Side-chain replacements in a nanobody against a Ligilactobacillus salivarius phage-associated protein

The starting design was a 125-residue nanobody, modelled with all three of its CDR loops against a phage-associated protein from Ligilactobacillus salivarius.

Target sequence: MIYIFFYNKETFKYIGADTIADDTQVPANATLVEPVDENGVGLYDPAWNTETQTWTGISESEWLKKHGVVEEPSLEQKLQAKQTVLIAGLAKDVKTLQGAVKTLVMQNAMNAKGDK

Starting nanobody: EVQLLESGGGEVQPGGSLRLSCAASGFTFLFFYESWYRQAPGKQREWVSTITLSGRTYYAESVKGRFTISRDNAKNTLYLQMSSLRAEDTAVYYCAKSDRPGGGYYTYEPDYDYWGQGTLVTVKP

Predicted structure:
Amino acid sequence: MIYIFFYNKETFKYIGADTIADDTQVPANATLVEPVDENGVGLYDPAWNTETQTWTGISESEWLKKHGVVEEPSLEQKLQAKQTVLIAGLAKDVKTLQGAVKTLVMQNAMNAKGDK
Amino acid sequence: EVQLLESGGGEVQPGGSLRLSCAASGFTFLFFYESWYRQAPGKQREWVSTITLSGRTYYAESVKGRFTISRDNAKNTLYLQMSSLRAEDTAVYYCAKSDRPGGGYYTYEPDYDYWGQGTLVTVKP
Repeated sequence: MIYIFFYNKETFKYIGADTIADDTQVPANATLVEPVDENGVGLYDPAWNTETQTWTGISESEWLKKHGVVEEPSLEQKLQAKQTVLIAGLAKDVKTLQGAVKTLVMQNAMNAKGDK
Repeated sequence: EVQLLESGGGEVQPGGSLRLSCAASGFTFLFFYESWYRQAPGKQREWVSTITLSGRTYYAESVKGRFTISRDNAKNTLYLQMSSLRAEDTAVYYCAKSDRPGGGYYTYEPDYDYWGQGTLVTVKP
């Protein structure tokens, strides 16, 4: 399991964090990059920069001028992000089952050839 | 939504120990900050301790060395192990959590979106 971090597709503001299996495709509007500075300290009001593939926070002084007020993600955005994690896990499970069925079909075809 | 429920409070003698728990329920993202606050009678609520998503821990000077914050992600539960308790530790203890980063301001109450109802700790004089 690895951490994954979601951003709003229009504003690029941070939405939330979740976990995903290591070999799962990264969902849309998500990144594996944690919204922290080089010292591991959480950024203020982070926004995802698609050109640099990094999070950008505002300065501490700017954050204090806002009294820590940030624009909260809507409930719909939060639910959609959580749904993408579920869908990615189901897609991985389907791939695993498809591989197992393919193996059984090939084994059955080989056994039928040998028996007949 | 997310609900937080504290437990483990009670009466203890000075020098005693208690472990507080905060169970989270509901559908949520991972918490970037998980904290304990306390409020003594007639006083403002004060920050006690924080654990971050990465596992870094921070403590108020008044509790450093006596209290240990930890969590169990499998149980979705935050803990506060309190030792060497003193009369001045008497307070209602609150669990508070935030699902977003907020720099070095883990002590800033308005950044915490989810709060429990509190559990009372009484250290006898």

Numbering is sequential along each chain, not by an antibody scheme. In CDR1, Phe29 lay between a target strand (Ile15 to Ala17) and helix (Lys78, Ala81, Lys82), with Leu30 along the same strand. In CDR2, Leu53 rested on target Tyr3 and Phe5. CDR3 crossed the target loop around Gly42 and reached the helix carrying Glu60 and Trp63.

The structures and the effect of each change came from prediction, not measurement. Each variant was built on and compared with the template, meaning the best design so far.

The first variant combined Phe29 to Met with Phe32 to Ile in CDR1, and was predicted to underperform the template by a wide margin. Phe29 had bridged the target's strand and helix, while Phe32 had touched target Pro35 and Gly42. The variant could not be placed reliably. Losing the aromatic surfaces was a plausible cause, but the two replacements could not be judged separately.

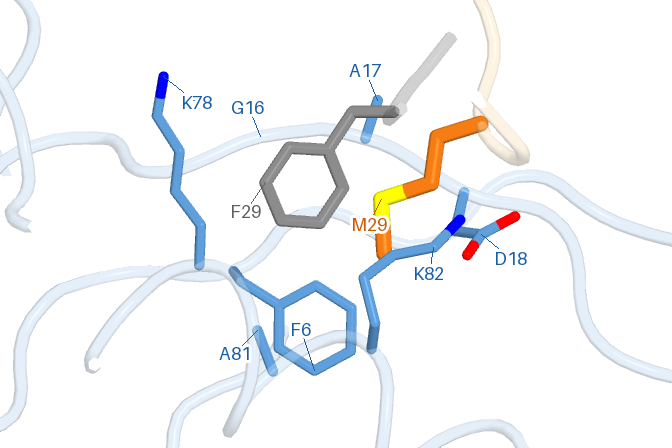
Phe29 to Met laid onto the template's pose, with the old side chain gray, the new one orange and target residues, including Ala17, Lys78 and Ala81, blue. In every panel, a dashed line is a polar contact in that particular model; some don't hold up in repeat predictions, and the text doesn't count them.

With Phe29 to Tyr in CDR1 and Gly102 to Tyr in CDR3, the nanobody was predicted to bind less strongly than the template. Tyr29 kept most of the old packing and hydrogen-bonded to the backbone of target Lys78, but lost Lys82. Gly102 had only grazed the target, whereas Tyr102 reached its Trp63 and Val70. These mostly added contacts did not explain the decline, and neither replacement was kept.

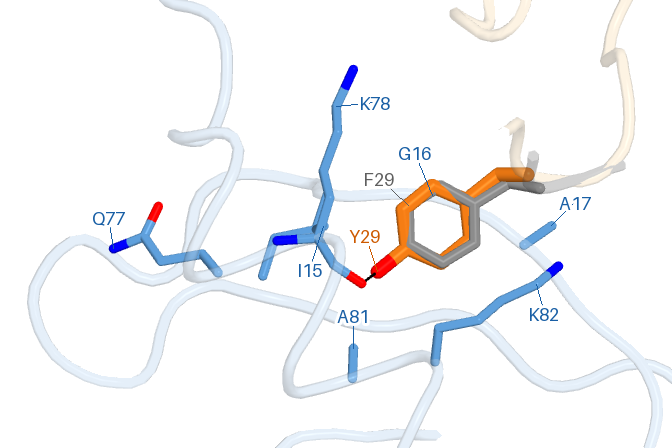
Phe29 to Tyr beside target Ile15, Gly16, Ala17, Lys78 and Ala81.

The variant with Pro101 to Leu and Gly103 to Ser, both in CDR3, performed far worse than the template in the prediction. Pro101 had nestled among target Tyr14, Pro35, Gly42 and Pro46, and Gly103 had made a backbone hydrogen bond with target Gly42. No dependable pose emerged. Proline restricts a backbone and glycine permits unusual turns, so either replacement might have reshaped the loop.

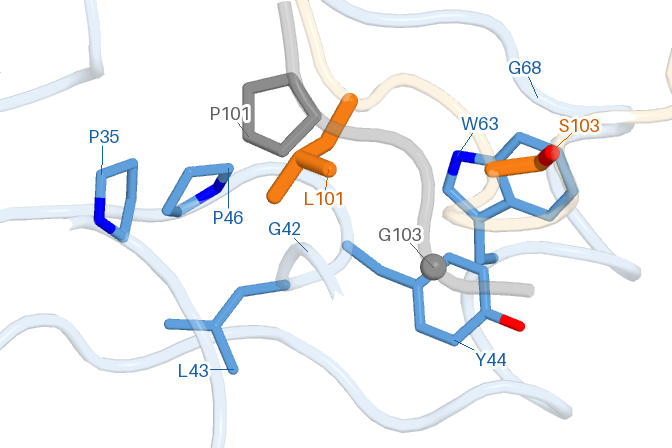
Pro101 to Leu and Gly103 to Ser laid onto the template's pose, near target Pro35, Gly42, Tyr44 and Pro46.

The Leu53 to Asp variant was expected to bind far more weakly than the template. The CDR2 leucine had covered target Tyr3 and Phe5, and with aspartate the nanobody's position was uncertain. A short, charged side chain probably suited those rings poorly, since a carboxylate is costly to remove from water.

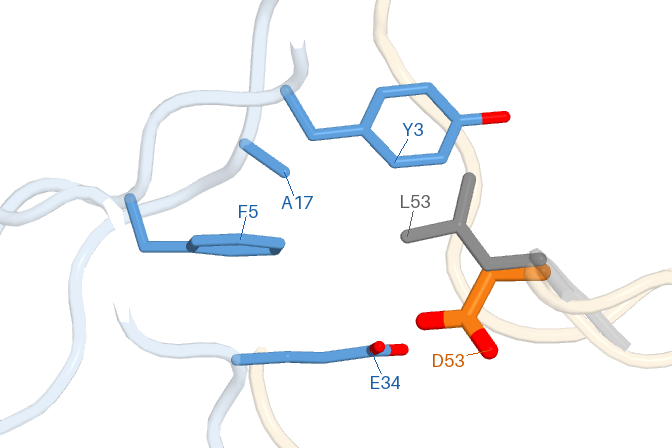
Leu53 to Asp overlaid on the template's pose, with target Tyr3, Phe5 and Glu34.

The nanobody bearing Pro101 to Glu was predicted to fall far short of the template. No convincing arrangement replaced the proline's fit against target Tyr14, Pro35, Gly42 and Pro46. Changing this CDR3 position alone was thus enough to do harm, perhaps by putting a charge in a largely nonpolar recess, loosening the loop, or both.

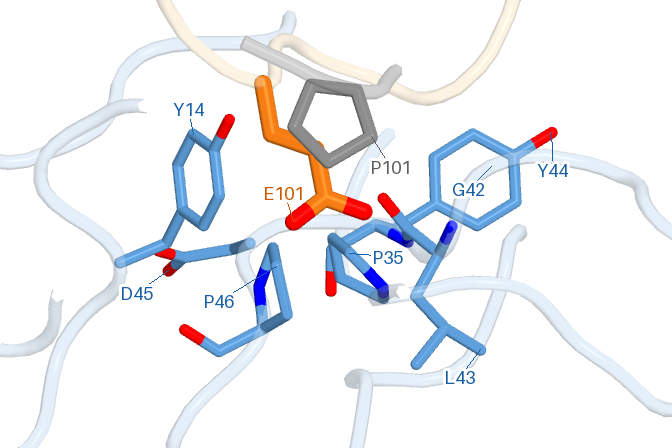
Pro101 to Glu laid onto the template's pose, among target Tyr14, Pro35, Gly42 and Pro46.

Replacing Leu30 with Pro in CDR1 was predicted to weaken binding. Proline still touched target Tyr3, Ala17 and Asp18, but the backbone hydrogen bond with Ala17 was gone, consistent with proline's lack of an amide hydrogen. Nearby, binder Thr28 lost its hydrogen bond to target Lys82, and Phe29 came away from target Ile15 and Gly16. The disturbance appeared to spread along the loop.

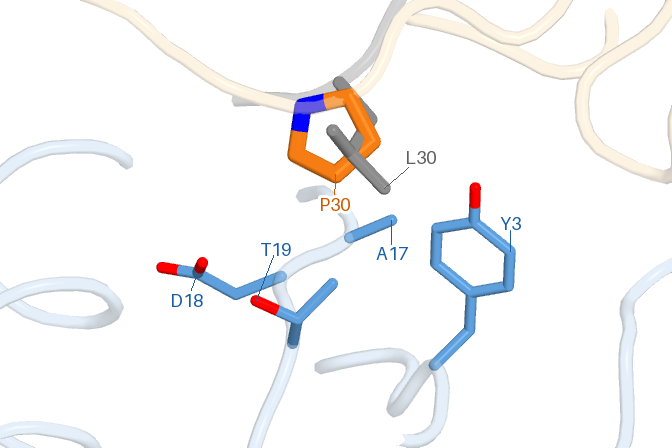
Leu30 to Pro beside target Tyr3, Ala17, Asp18 and Thr19.

The variant pairing Ser54 to Tyr in CDR2 with Tyr105 to Ile in CDR3 was computed to perform far worse than the template. Ser54 had only brushed target Glu34, while Tyr105 had leaned on target Glu60 and hydrogen-bonded to it. Isoleucine has no hydroxyl for that bond, and a ring at position 54 might have caused crowding. Without a trustworthy pose or separate variants, the cause remained open.

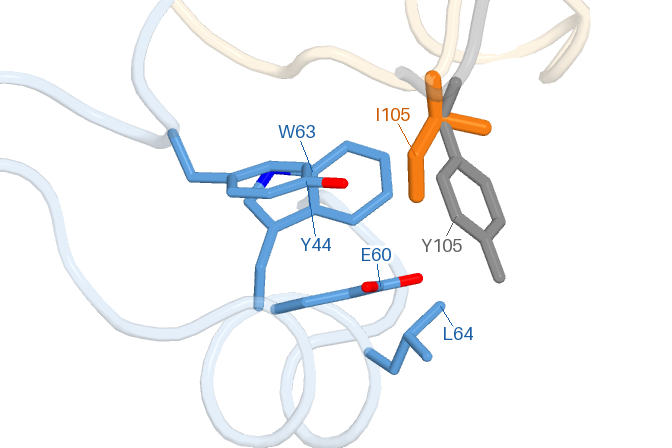
Tyr105 to Ile overlaid on the template's pose, near target Tyr44, Glu60, Trp63 and Leu64.

Compared with the template, the Leu30 to Ile variant was expected to bind more weakly. Leucine had packed against target Tyr3, Ala17 and Asp18, but the variant's placement was too uncertain to assign contacts. Isoleucine is similarly hydrophobic and branches closer to the backbone, which suggested that shape mattered here.

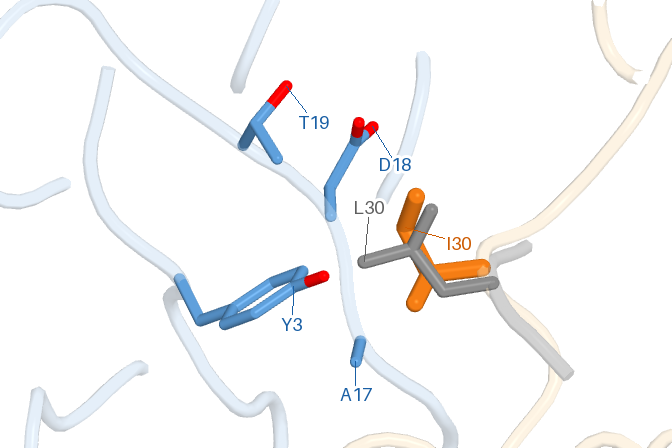
Leu30 to Ile with target Tyr3, Ala17, Asp18 and Thr19.

The nanobody bearing Asp111 to Leu in CDR3 was predicted to outperform the template. Both residues lay against target Trp63, so the partner stayed the same while the chemistry changed. A nonpolar side chain probably made a better neighbor for the indole ring than a carboxylate had. This variant replaced the starting design as the template.

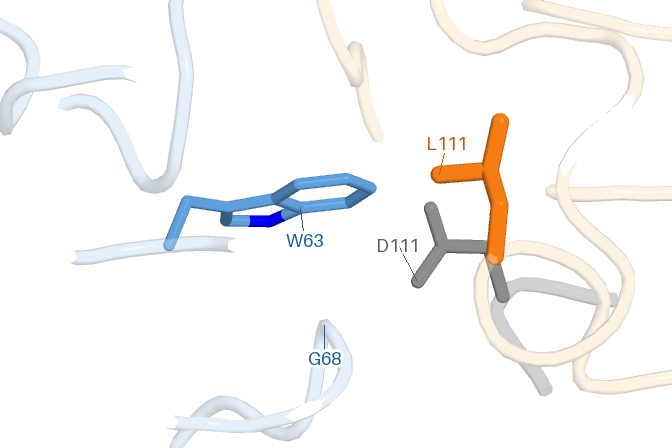
Asp111 to Leu beside target Trp63 and Gly68.

With Leu53 to Gln, the nanobody was predicted to bind much less strongly than the template. Leucine's seat on target Tyr3 and Phe5 gave way to an unresolved pose. Since neutral glutamine fared badly, as aspartate had, charge alone seemed an insufficient explanation. The aromatic patch more likely needed a hydrophobic partner.

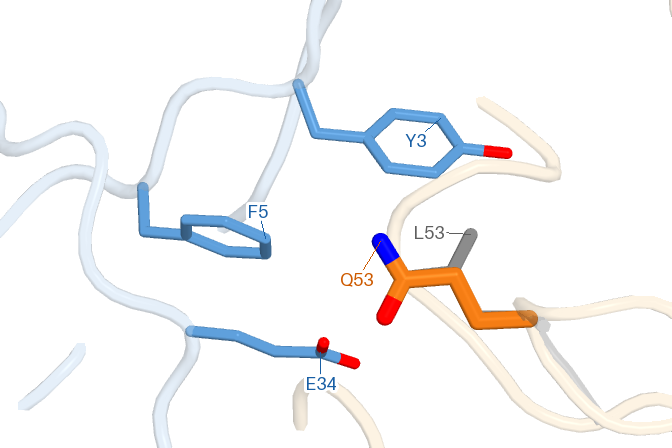
Leu53 to Gln laid onto the template's pose, near target Tyr3, Phe5 and Glu34.

The variant carrying Leu30 to Ser and Ser54 to Thr was modelled as performing far worse than the template. Leu30 had both packed against the target strand and paired with its backbone, whereas Ser54 had no consistent contact in this template. The variant found no reliable position. Loss of the leucine was the likelier cause, though this pair did not isolate it.

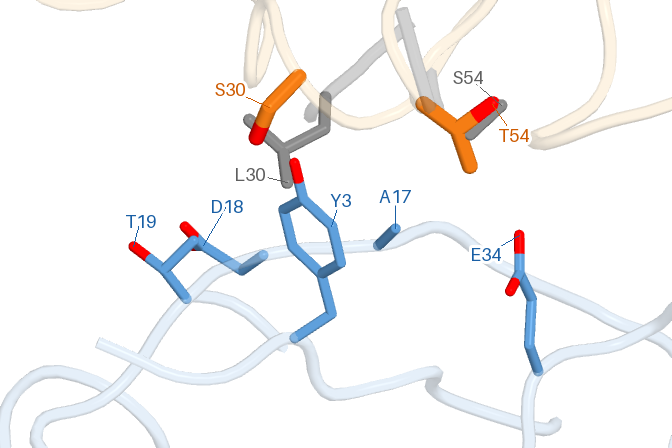
Leu30 to Ser and Ser54 to Thr overlaid on the template's pose, with target Tyr3, Ala17, Asp18 and Glu34.

The variant with Tyr108 to Arg and Pro110 to Ile, both in CDR3, was expected to bind more tightly than the template. Tyr108 had rested on target Trp63 and Leu64, but Arg108 made no lasting contact. Pro110 had scarcely reached target His67, while Ile110 packed against it and Trp63. Elsewhere, binder Gly104 regained a backbone hydrogen bond to target Tyr44 seen in the starting design, and Phe27 left target Lys78, Leu79 and Lys82. Nonpolar packing by Ile110 might have driven the gain, but neither replacement was tested alone. Both joined Leu111 in the new template.

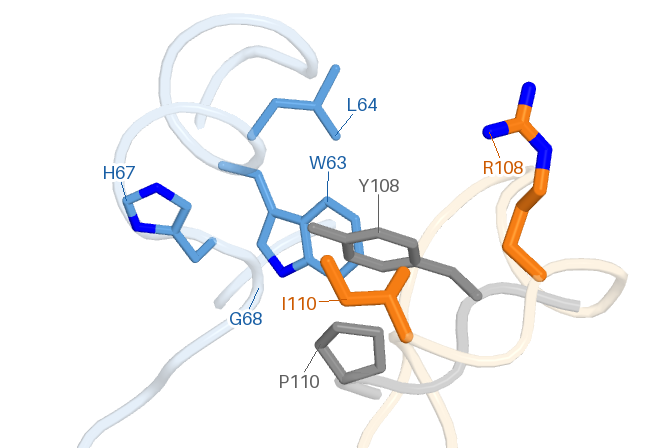
Tyr108 to Arg and Pro110 to Ile near target Trp63, Leu64 and His67.

The nanobody bearing Phe29 to Asn was predicted to underperform the template severely. Phenylalanine had contacted target Ile15, Gly16, Ala17, Pro73, Lys78 and Ala81, of which asparagine kept only Lys78. The pose shifted, and binder Gly104 lost its hydrogen bond to target Tyr44. The ring therefore seemed to help position the whole nanobody.

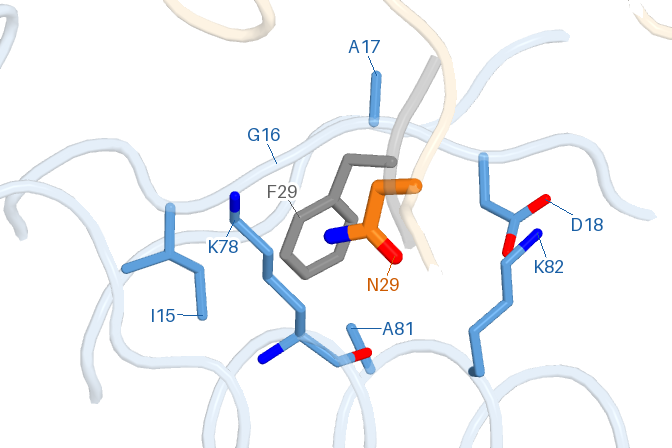
Phe29 to Asn among target Ile15, Gly16, Ala17, Lys78 and Ala81.

Changing Phe29 to Asp was predicted to make binding much weaker than the template's. Aspartate kept only a glancing contact with target Ala17, and neighboring Leu30 lost its backbone hydrogen bond to that residue. The nearby target lysines evidently offered too little attraction to make up for the missing ring.

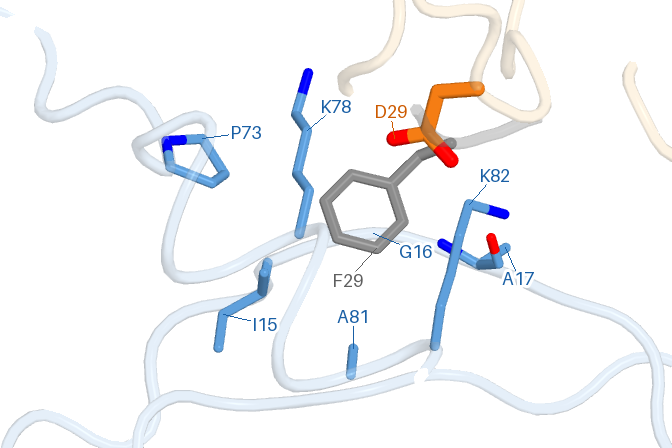
Phe29 to Asp with target Ala17, Pro73, Lys78 and Lys82.

The Leu30 to Ser variant performed far worse than the template in the prediction. Serine retained the contact and backbone hydrogen bond with target Ala17 but no longer reached Tyr3 or Asp18. Binder Leu53 also lost a backbone hydrogen bond to target Tyr3. Backbone pairing was apparently insufficient without leucine's nonpolar bulk, and this replacement could by itself have accounted for the earlier result with Ser54 to Thr.

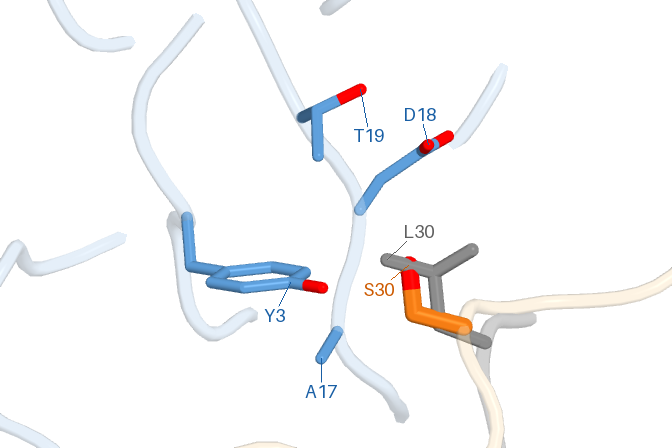
Leu30 to Ser beside target Tyr3, Ala17 and Asp18.

The Arg100 to Ser variant was expected to bind more weakly than the template. The CDR3 arginine had lightly touched target Tyr14, Gly68, Val69 and Val70, while serine grazed only Tyr14. Binder Phe32 also lost its contact with target Gly42. The long side chain might have supported the neighboring loops, but such faint contacts gave no firm explanation.

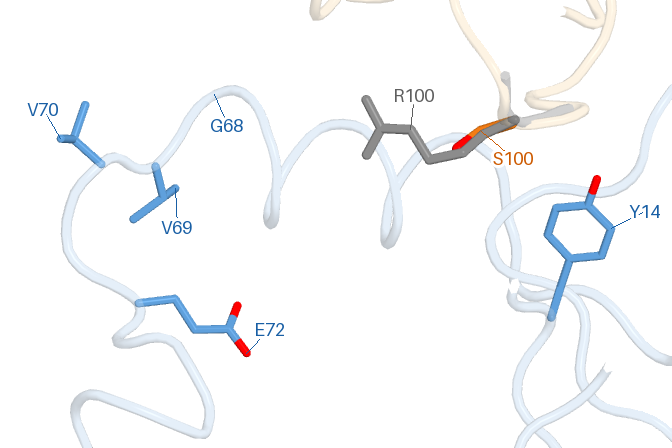
Arg100 to Ser near target Tyr14, Val69, Val70 and Glu72.

The best design overall carried Tyr108 to Arg, Pro110 to Ile and Asp111 to Leu. It was predicted to be far better than the starting design, with moderate confidence in its modelled interface.

Final nanobody: EVQLLESGGGEVQPGGSLRLSCAASGFTFLFFYESWYRQAPGKQREWVSTITLSGRTYYAESVKGRFTISRDNAKNTLYLQMSSLRAEDTAVYYCAKSDRPGGGYYTREILYDYWGQGTLVTVKP

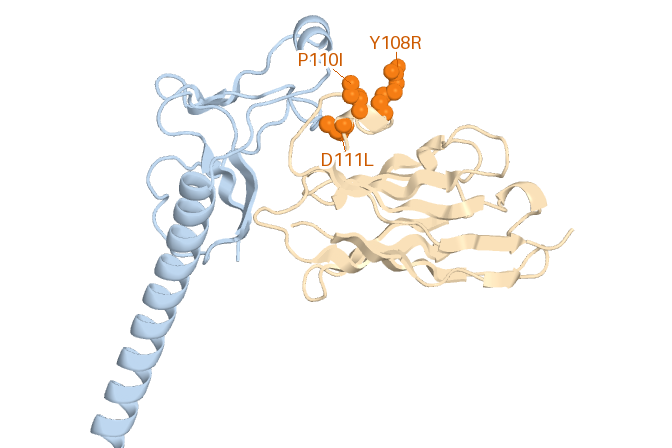
The whole final complex, with the target pale blue, the nanobody pale orange and the side chains that differ from the start as orange spheres.

Taken together, the predictions favored a binder with well-fitted hydrophobic side chains in all three loops. Phe29 supplied an aromatic ring between the target's strand and helix, and Leu30 combined nonpolar packing with backbone pairing to target Ala17. Leu53 covered target Tyr3 and Phe5, and Pro101 fitted the recess by target Tyr14 and Pro35. The gains came around target Trp63, where leucine was preferred to aspartate at binder position 111, and Ile110 was favored in combination with Arg108.

The predictions argued against small or polar residues at binder positions 29 and 30, polar or acidic ones at 53, glutamate at 101 and serine at 100. Even nonpolar proline and isoleucine were poorer than leucine at 30. Binder Phe32, Gly103 and Tyr105 were replaced only in pairs, so keeping their packing and hydrogen bonds was the cautious choice, with less direct support.